Redesigning an antibody against a DUF2190 family protein

The target was a DUF2190 family protein from Eubacteriales, with this sequence: MNVNFNGYDENVLTFEASTNLKAAGVPVKMTDDGKVTACTSGDVFCGICLSLGDGYATVQLKGYVTMPAKSKITVGYKKLAAGEGSAVASSTTGREYLVLNSTADSVGFIL

Its binding site was a largely polar surface of strands and loops, rich in serine, threonine and charged residues. The starting binder was an antibody Fv: VH: QVQLVESGPGRVKPSQTLSLTCTVSGDSVSTSRNYWNWIRQPAGKELEWIGRINYEGDTAYNPSLKSRVTISVDRSKNEFSLTLNSVTAADTAVYFCGRLDNEKNTIYWGQGTLVTVSS VL: AIQMTQSPSTLSASVGDRVTITCRASQDVDPFLAWYQQKPGKAPKLLIYDADTLESGVPTRFSGSGSGTEFTLTISSLQPDDFASYYCQQLYDHYTFGRGTKVEIK

Folding the sequences together gives this model.
């Protein structure tokens, strides 16, 4: 890949974390006012948890992110949702995101 | 193994409401992975997707049917249902319920039930 | 709505023939494309999902290919059990179907 997308227009907020959110680096969704939880497979995520501590999560809501994927996802506007193993997957019930790059094991897209 | 069984009256009079129920076994309707669908096939005609619902009540409908169709879910009975208002002979079809697996992005079908609209 | 153009509408073939059925979508639906087999009086049976992934228990003579707007179902060596109608379905939005292809044994 001949370009680097890191740092593009990132927006990060801090939320209360549900006890079900056990680790950073996973897709999250809103579960209550100001509170996020880990996604399960098929969930529409609001962002990616960047850090977790003291009952709080920092969540990237906008900008470029690279996440694990189970297969290559072609570039363009594609519907994505949380997959198994805290990955991101193509999902007909997901939201549309711009996919910029993908390998068999990862996907880069704009939140 | 998930099984889907359609039930309801086999005959409905014109201008009345068609109501069908799909009973789900082998999995819960209350999972985020599955969307519950209705599809129909008139005799000798094309398959037509009617709509879908998830366990939280989030729906999507075929625009051509949207004004007449309602899909609902009953978590306590592990069922989902179809209501189609103001039916005509054109609504005569085999009606299938279907489980959309949103990781595989495909539908697994019930056996279907024939509904005939006639006076 | 996304239109699905499936061809041919009818196909006559002999046992052992390679059979190819195509679907064209009016917009990019990749990877949300499924192929089904339907025999008279039965519900459609899933063959291929996500354009090219074979469903468990489906014979390996069936395969799917394509991307973007053009997709193909191939039966590498037609068997007597394959006499049926075949349908594609896009699952990007409002889940429209192709009109079907009836495969007849010559």
């Amino acid at each position: 890949m001949n370009v680097n997308f890191n740092g593009y227009d990132e927006n990060v907020l801090t939320f209360e974390a549900s006890t079900n959110l056990k680790a950073a680096g996973v897709p999250v969704k809103m579960t209550d006012d100001g509170k996020v939880t880990a996604c399960t497979s098929g969930d529409v995520f609001c962002g990616i948890c960047l850090s977790l501590g003291d009952g709080y999560a920092t969540v990237q809501l906008k900008g470029y992110v690279t996440m694990p994927a189970k297969s290559k996802i072609t570039v363009g506007y594609k519907k994505l949702a949380a997959g198994e193993g805290s990955a991101v997957a193509s999902s007909t019930t997901g939201r549309e995101y711009l996919v910029l790059n993908s390998t068999a094991d990862s996907v880069g897209f704009i939140l | 193994q998930v099984q889907l069984v359609e039930s309801g009256p086999g005959r409905v009079k014109p201008s009345q409401t068609l109501s069908l129920t799909c009973t789900v076994s082998g999995d819960s309707v209350s999972t985020s992975r599955n969307y519950w669908n209705w599809i129909r096939q008139p005799a000798g005609k094309e398959l037509e997707w009617i709509g879908r619902i998830n366990y939280e009540g989030d729906t999507a409908y075929n625009p051509s049917l949207k004004s007449r169709v309602t899909i609902s879910v009953d978590r306590s009975k592990n069922e989902f249902s179809l209501t189609l208002n103001s039916v005509t002979a054109a609504d005569t079809a085999v009606y299938f319920c279907g489980r959309l697996d949103n990781e595989k992005n495909t539908i697994y079908w019930g056996q279907g039930t024939l509904v005939t609209v006639s006076s | 709505a996304i239109q699905m153009t499936q061809s041919p509408s009818t196909l006559s073939a002999s046992v052992g023939d390679r059979v190819t059925i195509t679907c064209r979508a009016s917009q990019d639906v990749d990877p949300f494309l499924a192929w089904y087999q339907q025999k008279p009086g039965k519900a459609p049976k899933l063959l291929i999902y996500d354009a090219d992934t074979l469903e468990s228990g489906v014979p390996t003579r069936f395969s799917g290919s394509g991307s973007g707007t053009e997709f193909t179902l191939t039966i590498s060596s037609l068997q007597p059990d394959d006499f049926a109608s075949y349908y594609c379905q896009q699952l990007y939005d409002h889940y429209t179907f192709g009109r079907g292809t009836k495969v007849e044994i010559k």

HC and LC mark the antibody's heavy and light chains, each numbered sequentially rather than by an antibody scheme. All structures were computed, and every effect on binding was judged from a predicted interface rather than measured. Each step was compared with the best design so far, called the reference.

The first step was LC Y92A in CDR-L3. LC Tyr92 lay against target Lys79, hydrogen-bonded to it through the backbone, and also bonded to target Glu96. The swap produced a large predicted loss. Alanine kept only the backbone bond, suggesting that the ring, its hydroxyl or both mattered.

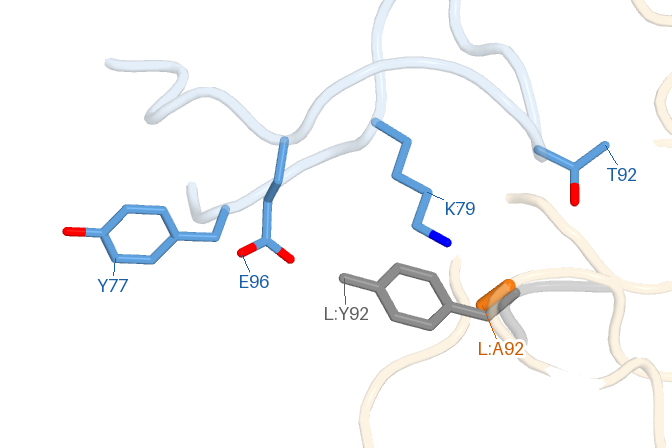
LC Y92A, with the old side chain gray, the new one orange, and target Tyr77, Lys79, Thr92 and Glu96 blue. These views use one predicted model apiece and draw its polar contacts as dashes; the text goes by what most predictions agree on, which may be fewer bonds.

Next, HC E103R was combined with LC D28P and LC Y92T. HC Glu103 bonded to target Ser41 and sat against the like-charged target Glu84, LC Asp28 formed a salt bridge with target Lys78, and LC Tyr92 held target Lys79 and Glu96. A large predicted loss followed. The antibody could not be placed reliably, and no single swap could be blamed.

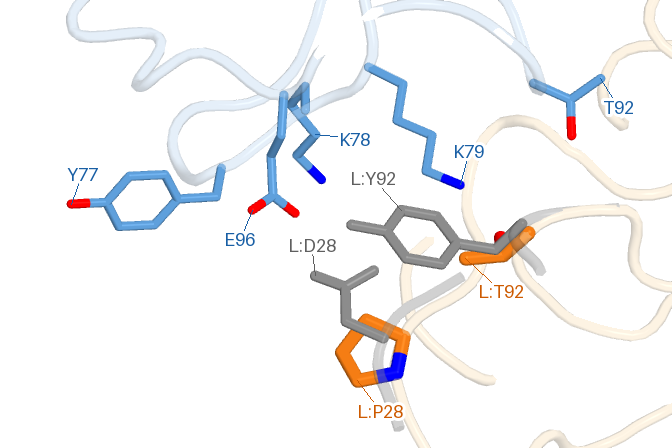
LC Y92T and LC D28P with target Lys78, Lys79 and Glu96.

HC N102A shortened a CDR-H3 residue that hydrogen-bonded to target Gly42, Ser91 and Thr93. This gave a predicted gain and became the reference. Alanine retained the backbone bond to target Ser91 and still rested against Thr93, while HC Arg33 gained a backbone bond and packing with target Ser41. The smaller side chain may have let neighboring loops settle more favorably.

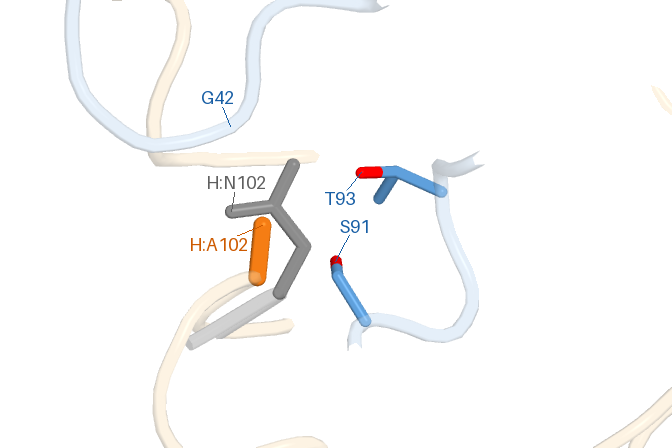
HC N102A with target Gly42, Ser91 and Thr93.

LC Y92K put a positive charge in place of the ring that met target Lys79 and Glu96. The predicted loss was large. Lysine formed a salt bridge with target Glu96, but the packing against Lys79 disappeared, as did the bridge from HC Arg33 to target Glu84. Charge pairing apparently could not replace the ring, which alanine had also lacked.

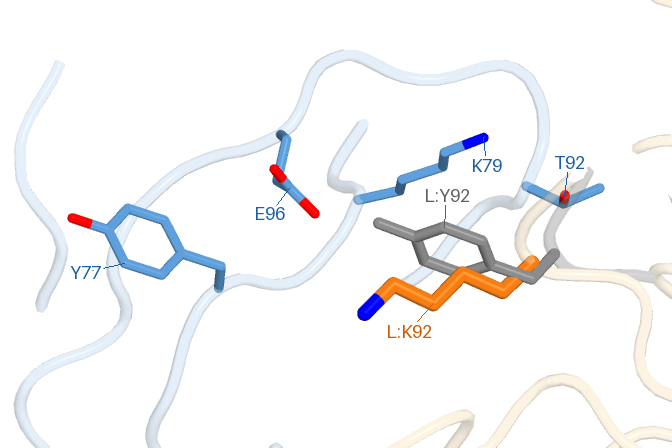
LC Y92K beside target Tyr77, Lys79, Thr92 and Glu96.

The following step joined HC S32R, Y35I and R52N. HC Ser32 bonded to target Thr40 and Ser41, HC Tyr35 leaned on target Thr93, and HC Arg52 grazed target Thr92 and Thr93. Together the swaps brought a large predicted loss. HC Arg32 paired with target Asp43 but approached the positive Lys29, HC Ile35 still met target Thr93, and HC Asn52 made no lasting contact. HC Arg33 lost its hold on target Ser41 and Glu84, so a disturbed CDR-H1 may have outweighed the new salt bridge.

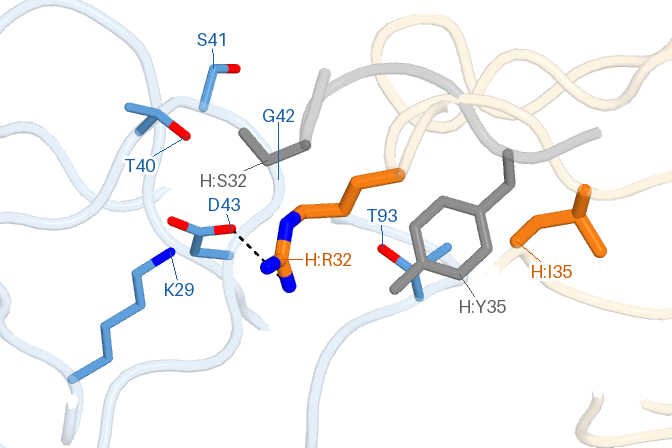
HC S32R and HC Y35I with target Lys29, Thr40, Ser41, Asp43 and Thr93.

HC L100V and N105R were then tried with LC Y92L. HC Leu100 touched target Thr92, HC Asn105 bonded to the target backbone at Ser90 and Thr92, and LC Tyr92 engaged target Lys79 and Glu96. The result was a large predicted loss. No dependable arrangement of the complex emerged, leaving the cause unresolved.

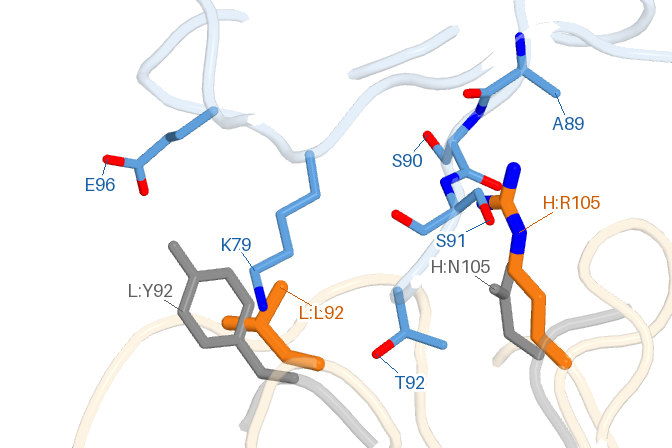
HC N105R and LC Y92L laid onto the earlier design's pose, with target Lys79, Ser90, Thr92 and Glu96.

Another step combined LC F32I, L91N and D93S. LC Phe32 covered target Lys79 and Ser90 through Thr92, the backbone of LC Leu91 bonded to target Thr92, and LC Asp93 only brushed target Lys79. This set caused a large predicted loss, and the binding geometry became uncertain. Reshaping the surface around target Thr92 may have contributed, though the swaps were not separated.

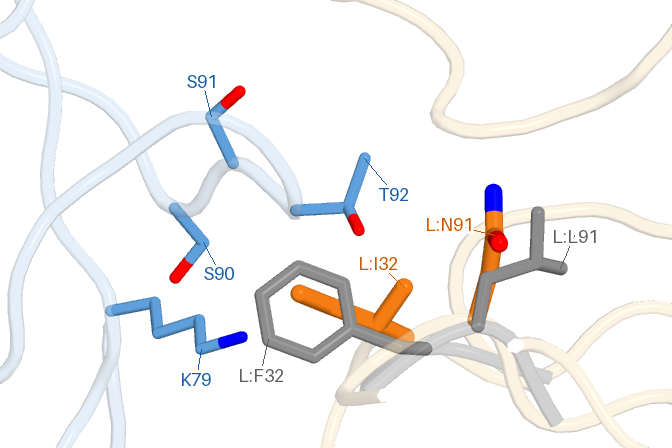
LC F32I and LC L91N with target Lys79, Ser90, Ser91 and Thr92.

HC R52D and A102S came next, alongside LC Y92A. HC Arg52 skimmed target Thr92 and Thr93, HC Ala102 met target Ser91 and Thr93, and LC Tyr92 held target Lys79 and Glu96. There was a large predicted loss. The antibody adopted a different pose, with HC Asp52 paired to target Lys22, LC Ala92 backbone-bonded to target Asn20, and HC Ser102 without a stable partner. The LC swap had already been harmful alone and probably contributed here.

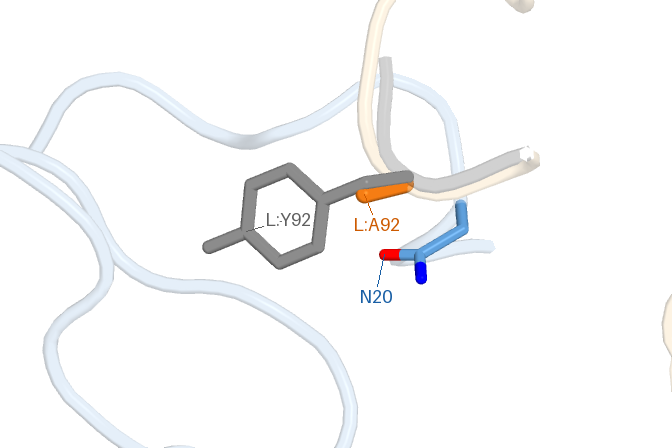
LC Y92A near target Asn20, with the old binder laid onto the new pose.

LC F32Y added a hydroxyl to the CDR-L1 ring lying across target Lys79, Ser90, Ser91 and Thr92. A predicted gain made this the reference, with HC Ala102 retained. Tyrosine preserved the packing and added a hydrogen bond to the backbone of target Lys79, while LC Asp93 formed a salt bridge with that lysine. The hydroxyl probably secured a ring that already fitted this polar surface.

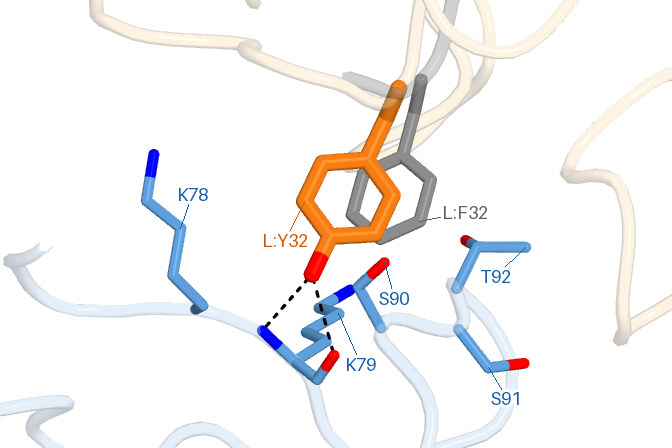
LC F32Y with target Lys78, Lys79 and Ser90 through Thr92.

HC E56D and A60K in CDR-H2, together with HC K104Y in CDR-H3, changed residues that had no persistent target contact. The combination yielded a predicted gain, and all three swaps entered the reference. HC Asp56 just reached target Lys29, HC Lys60 lay near the like-charged target Lys79, and HC Tyr104 made no lasting contact, none of which explained the gain. The benefit may have been indirect, since HC Tyr55 now bonded to target Lys29 and Asp43, and HC Tyr35 to the backbone of target Gly42. Meanwhile, LC Asp28 lost its salt bridge to target Lys78.

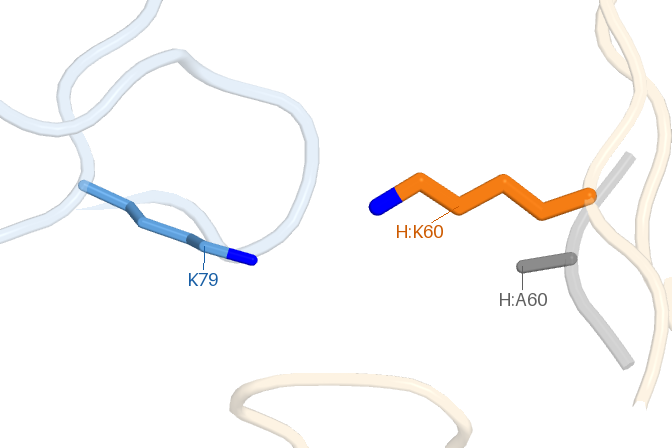
HC A60K with target Lys79.

LC L91Y enlarged a CDR-L3 residue whose backbone bonded to target Thr92. It led to a large predicted loss, with no trustworthy placement of the antibody. The contacts offered no explanation, although the ring may have fitted poorly where leucine supported the loop.

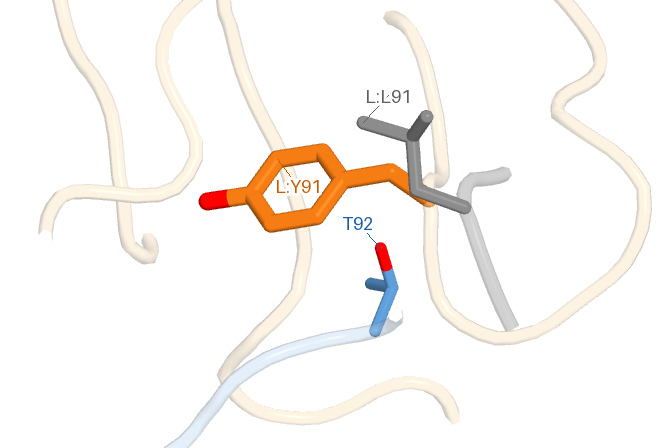
LC L91Y with target Thr92.

LC L91S replaced the same leucine, backbone-bonded to target Thr92, with a small polar residue. Again the predicted loss was large. Serine kept that bond and even nestled against the threonine, but HC Tyr55 lost its bonds and LC Tyr32 lost its bond to target Ser90. Since both larger and smaller replacements fared badly, leucine's shape probably helped position other interface residues.

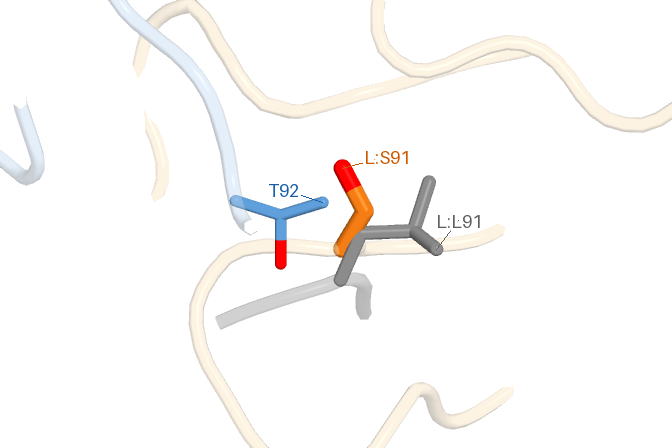
LC L91S beside target Thr92.

HC Y55W exchanged the CDR-H2 tyrosine that bonded to target Lys29 and Asp43 for a bulkier aromatic. A large predicted loss resulted. Tryptophan found no stable contact, and bonds from HC Ser32 and Arg33 to the target's Thr40 and Ser41 loop were lost. A tyrosine hydroxyl can both donate and accept hydrogen bonds, which likely suited the lysine and aspartate better than tryptophan's donor-only NH.

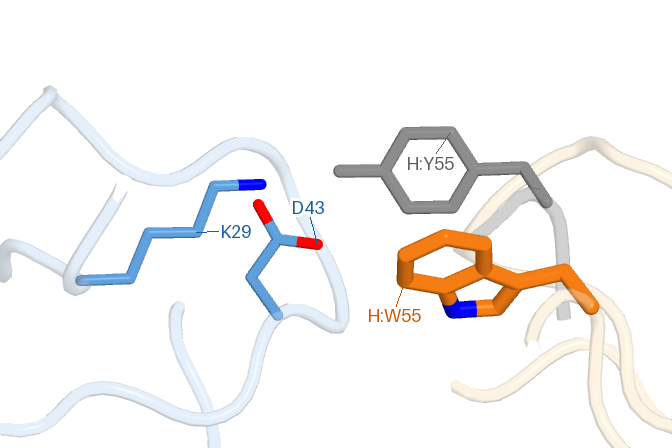
HC Y55W with target Lys29 and Asp43.

HC S32G removed the CDR-H1 side chain that bonded to target Thr40 and the backbone of Ser41. This step showed a large predicted loss. Glycine scarcely reached target Ser41, and HC Arg33, Tyr35 and Tyr55 also lost hydrogen bonds. A small hydroxyl side chain seemed to steady this region, consistent with the earlier combination containing arginine here.

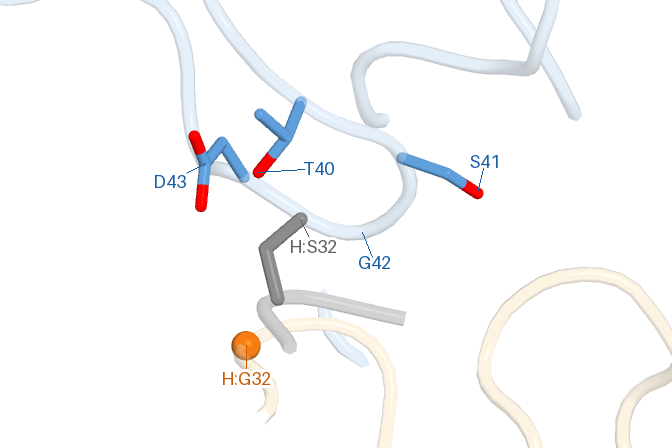
HC S32G with target Thr40, Ser41, Gly42 and Asp43.

HC E103V removed a negative charge near target Glu84. The glutamate had also bonded to target Ser41 and the Glu84 backbone, and lain against target Gly83 and Glu84. The outcome was a predicted loss, though a less severe one. Valine merely touched target Ser41, and a new bond from HC Tyr104 to target Glu84 did not compensate. Glutamate's reach and hydrogen bonds apparently outweighed the repulsion.

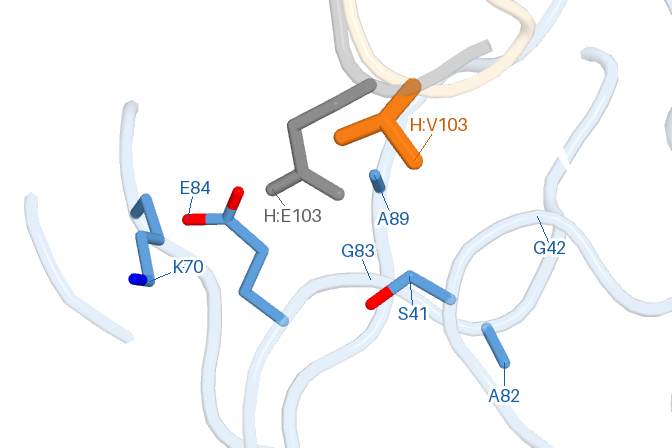
HC E103V with target Ser41, Lys70, Gly83 and Glu84.

LC Y32D put a short acid in place of the tyrosine that lay against target Lys79 and Ser91 and bonded to Ser90 and the Lys79 backbone. The swap incurred a large predicted loss, and the complex could not be modelled with confidence. Despite the nearby target lysines, negative charge seemed a poor substitute for a broad ring.

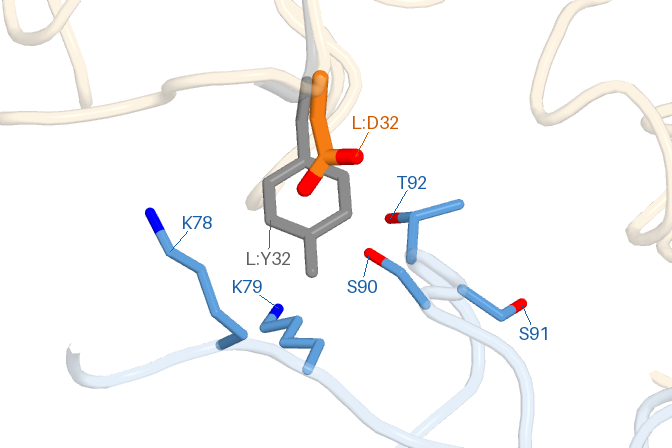
LC Y32D laid onto the earlier design's pose, with target Lys78, Lys79 and Ser90 through Thr92.

LC Y32F restored the original phenylalanine, removing only the hydroxyl that bonded to target Ser90 and the Lys79 backbone. It registered a large predicted loss. The ring still covered target Lys79 and Ser90 through Thr92, but its hydrogen bonds vanished, along with those from HC Tyr35 to target Gly42 and HC Tyr55 to target Lys29. The reversal isolated the hydroxyl's contribution and suggested that it helped align both chains.

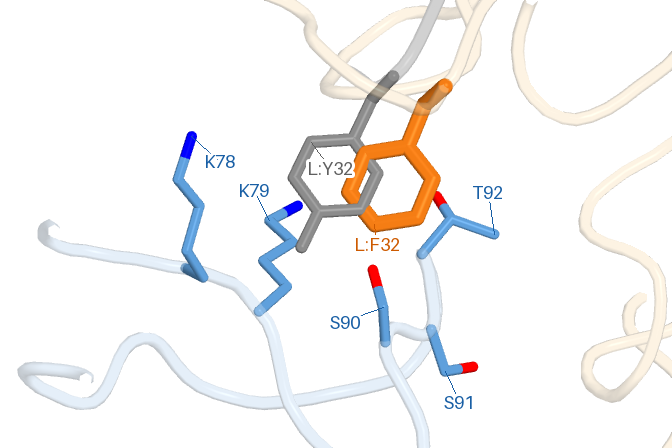
LC Y32F with target Lys78, Lys79 and Ser90 through Thr92.

The best design overall carried HC E56D, A60K, N102A and K104Y with LC F32Y. It showed a large predicted gain over the start, and its interface was modelled with confidence. Its sequence was: VH: QVQLVESGPGRVKPSQTLSLTCTVSGDSVSTSRNYWNWIRQPAGKELEWIGRINYDGDTKYNPSLKSRVTISVDRSKNEFSLTLNSVTAADTAVYFCGRLDAEYNTIYWGQGTLVTVSS VL: AIQMTQSPSTLSASVGDRVTITCRASQDVDPYLAWYQQKPGKAPKLLIYDADTLESGVPTRFSGSGSGTEFTLTISSLQPDDFASYYCQQLYDHYTFGRGTKVEIK

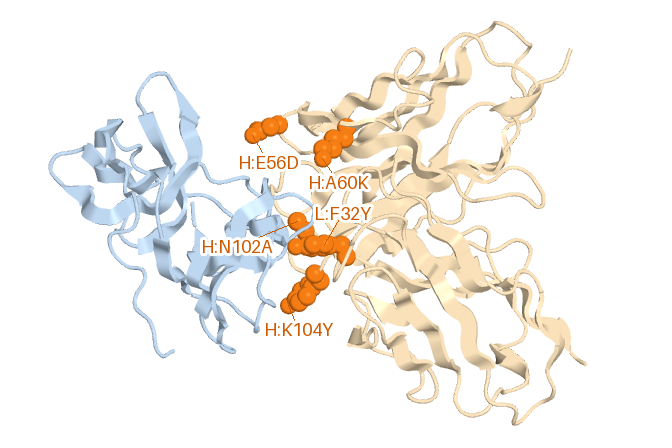
The whole final complex, with the target pale blue, the binder pale orange, and side chains that differ from the start as orange spheres.

For this target, the predictions favored tyrosines with well-placed hydroxyls: LC Tyr32 at target Lys79 and Ser90, LC Tyr92 at target Lys79 and Glu96, and HC Tyr55 at target Lys29 and Asp43. They also favored a small alanine at HC 102, hydrogen-bonding HC Ser32 and Glu103 around target Ser41, and leucine at LC 91. HC Arg33, Tyr35, Leu100 and Asn105 and LC Tyr95 supplied further contacts, though none was tested alone.

The predictions weighed against trading rings for charges, stripping hydroxyls that had partners, or resizing LC Leu91. Salt bridges alone were a poor guide, as the one between LC Asp28 and target Lys78 returned in several losing variants. The favored binder combined close packing with hydrogen bonds, many to the target's backbone, across both chains.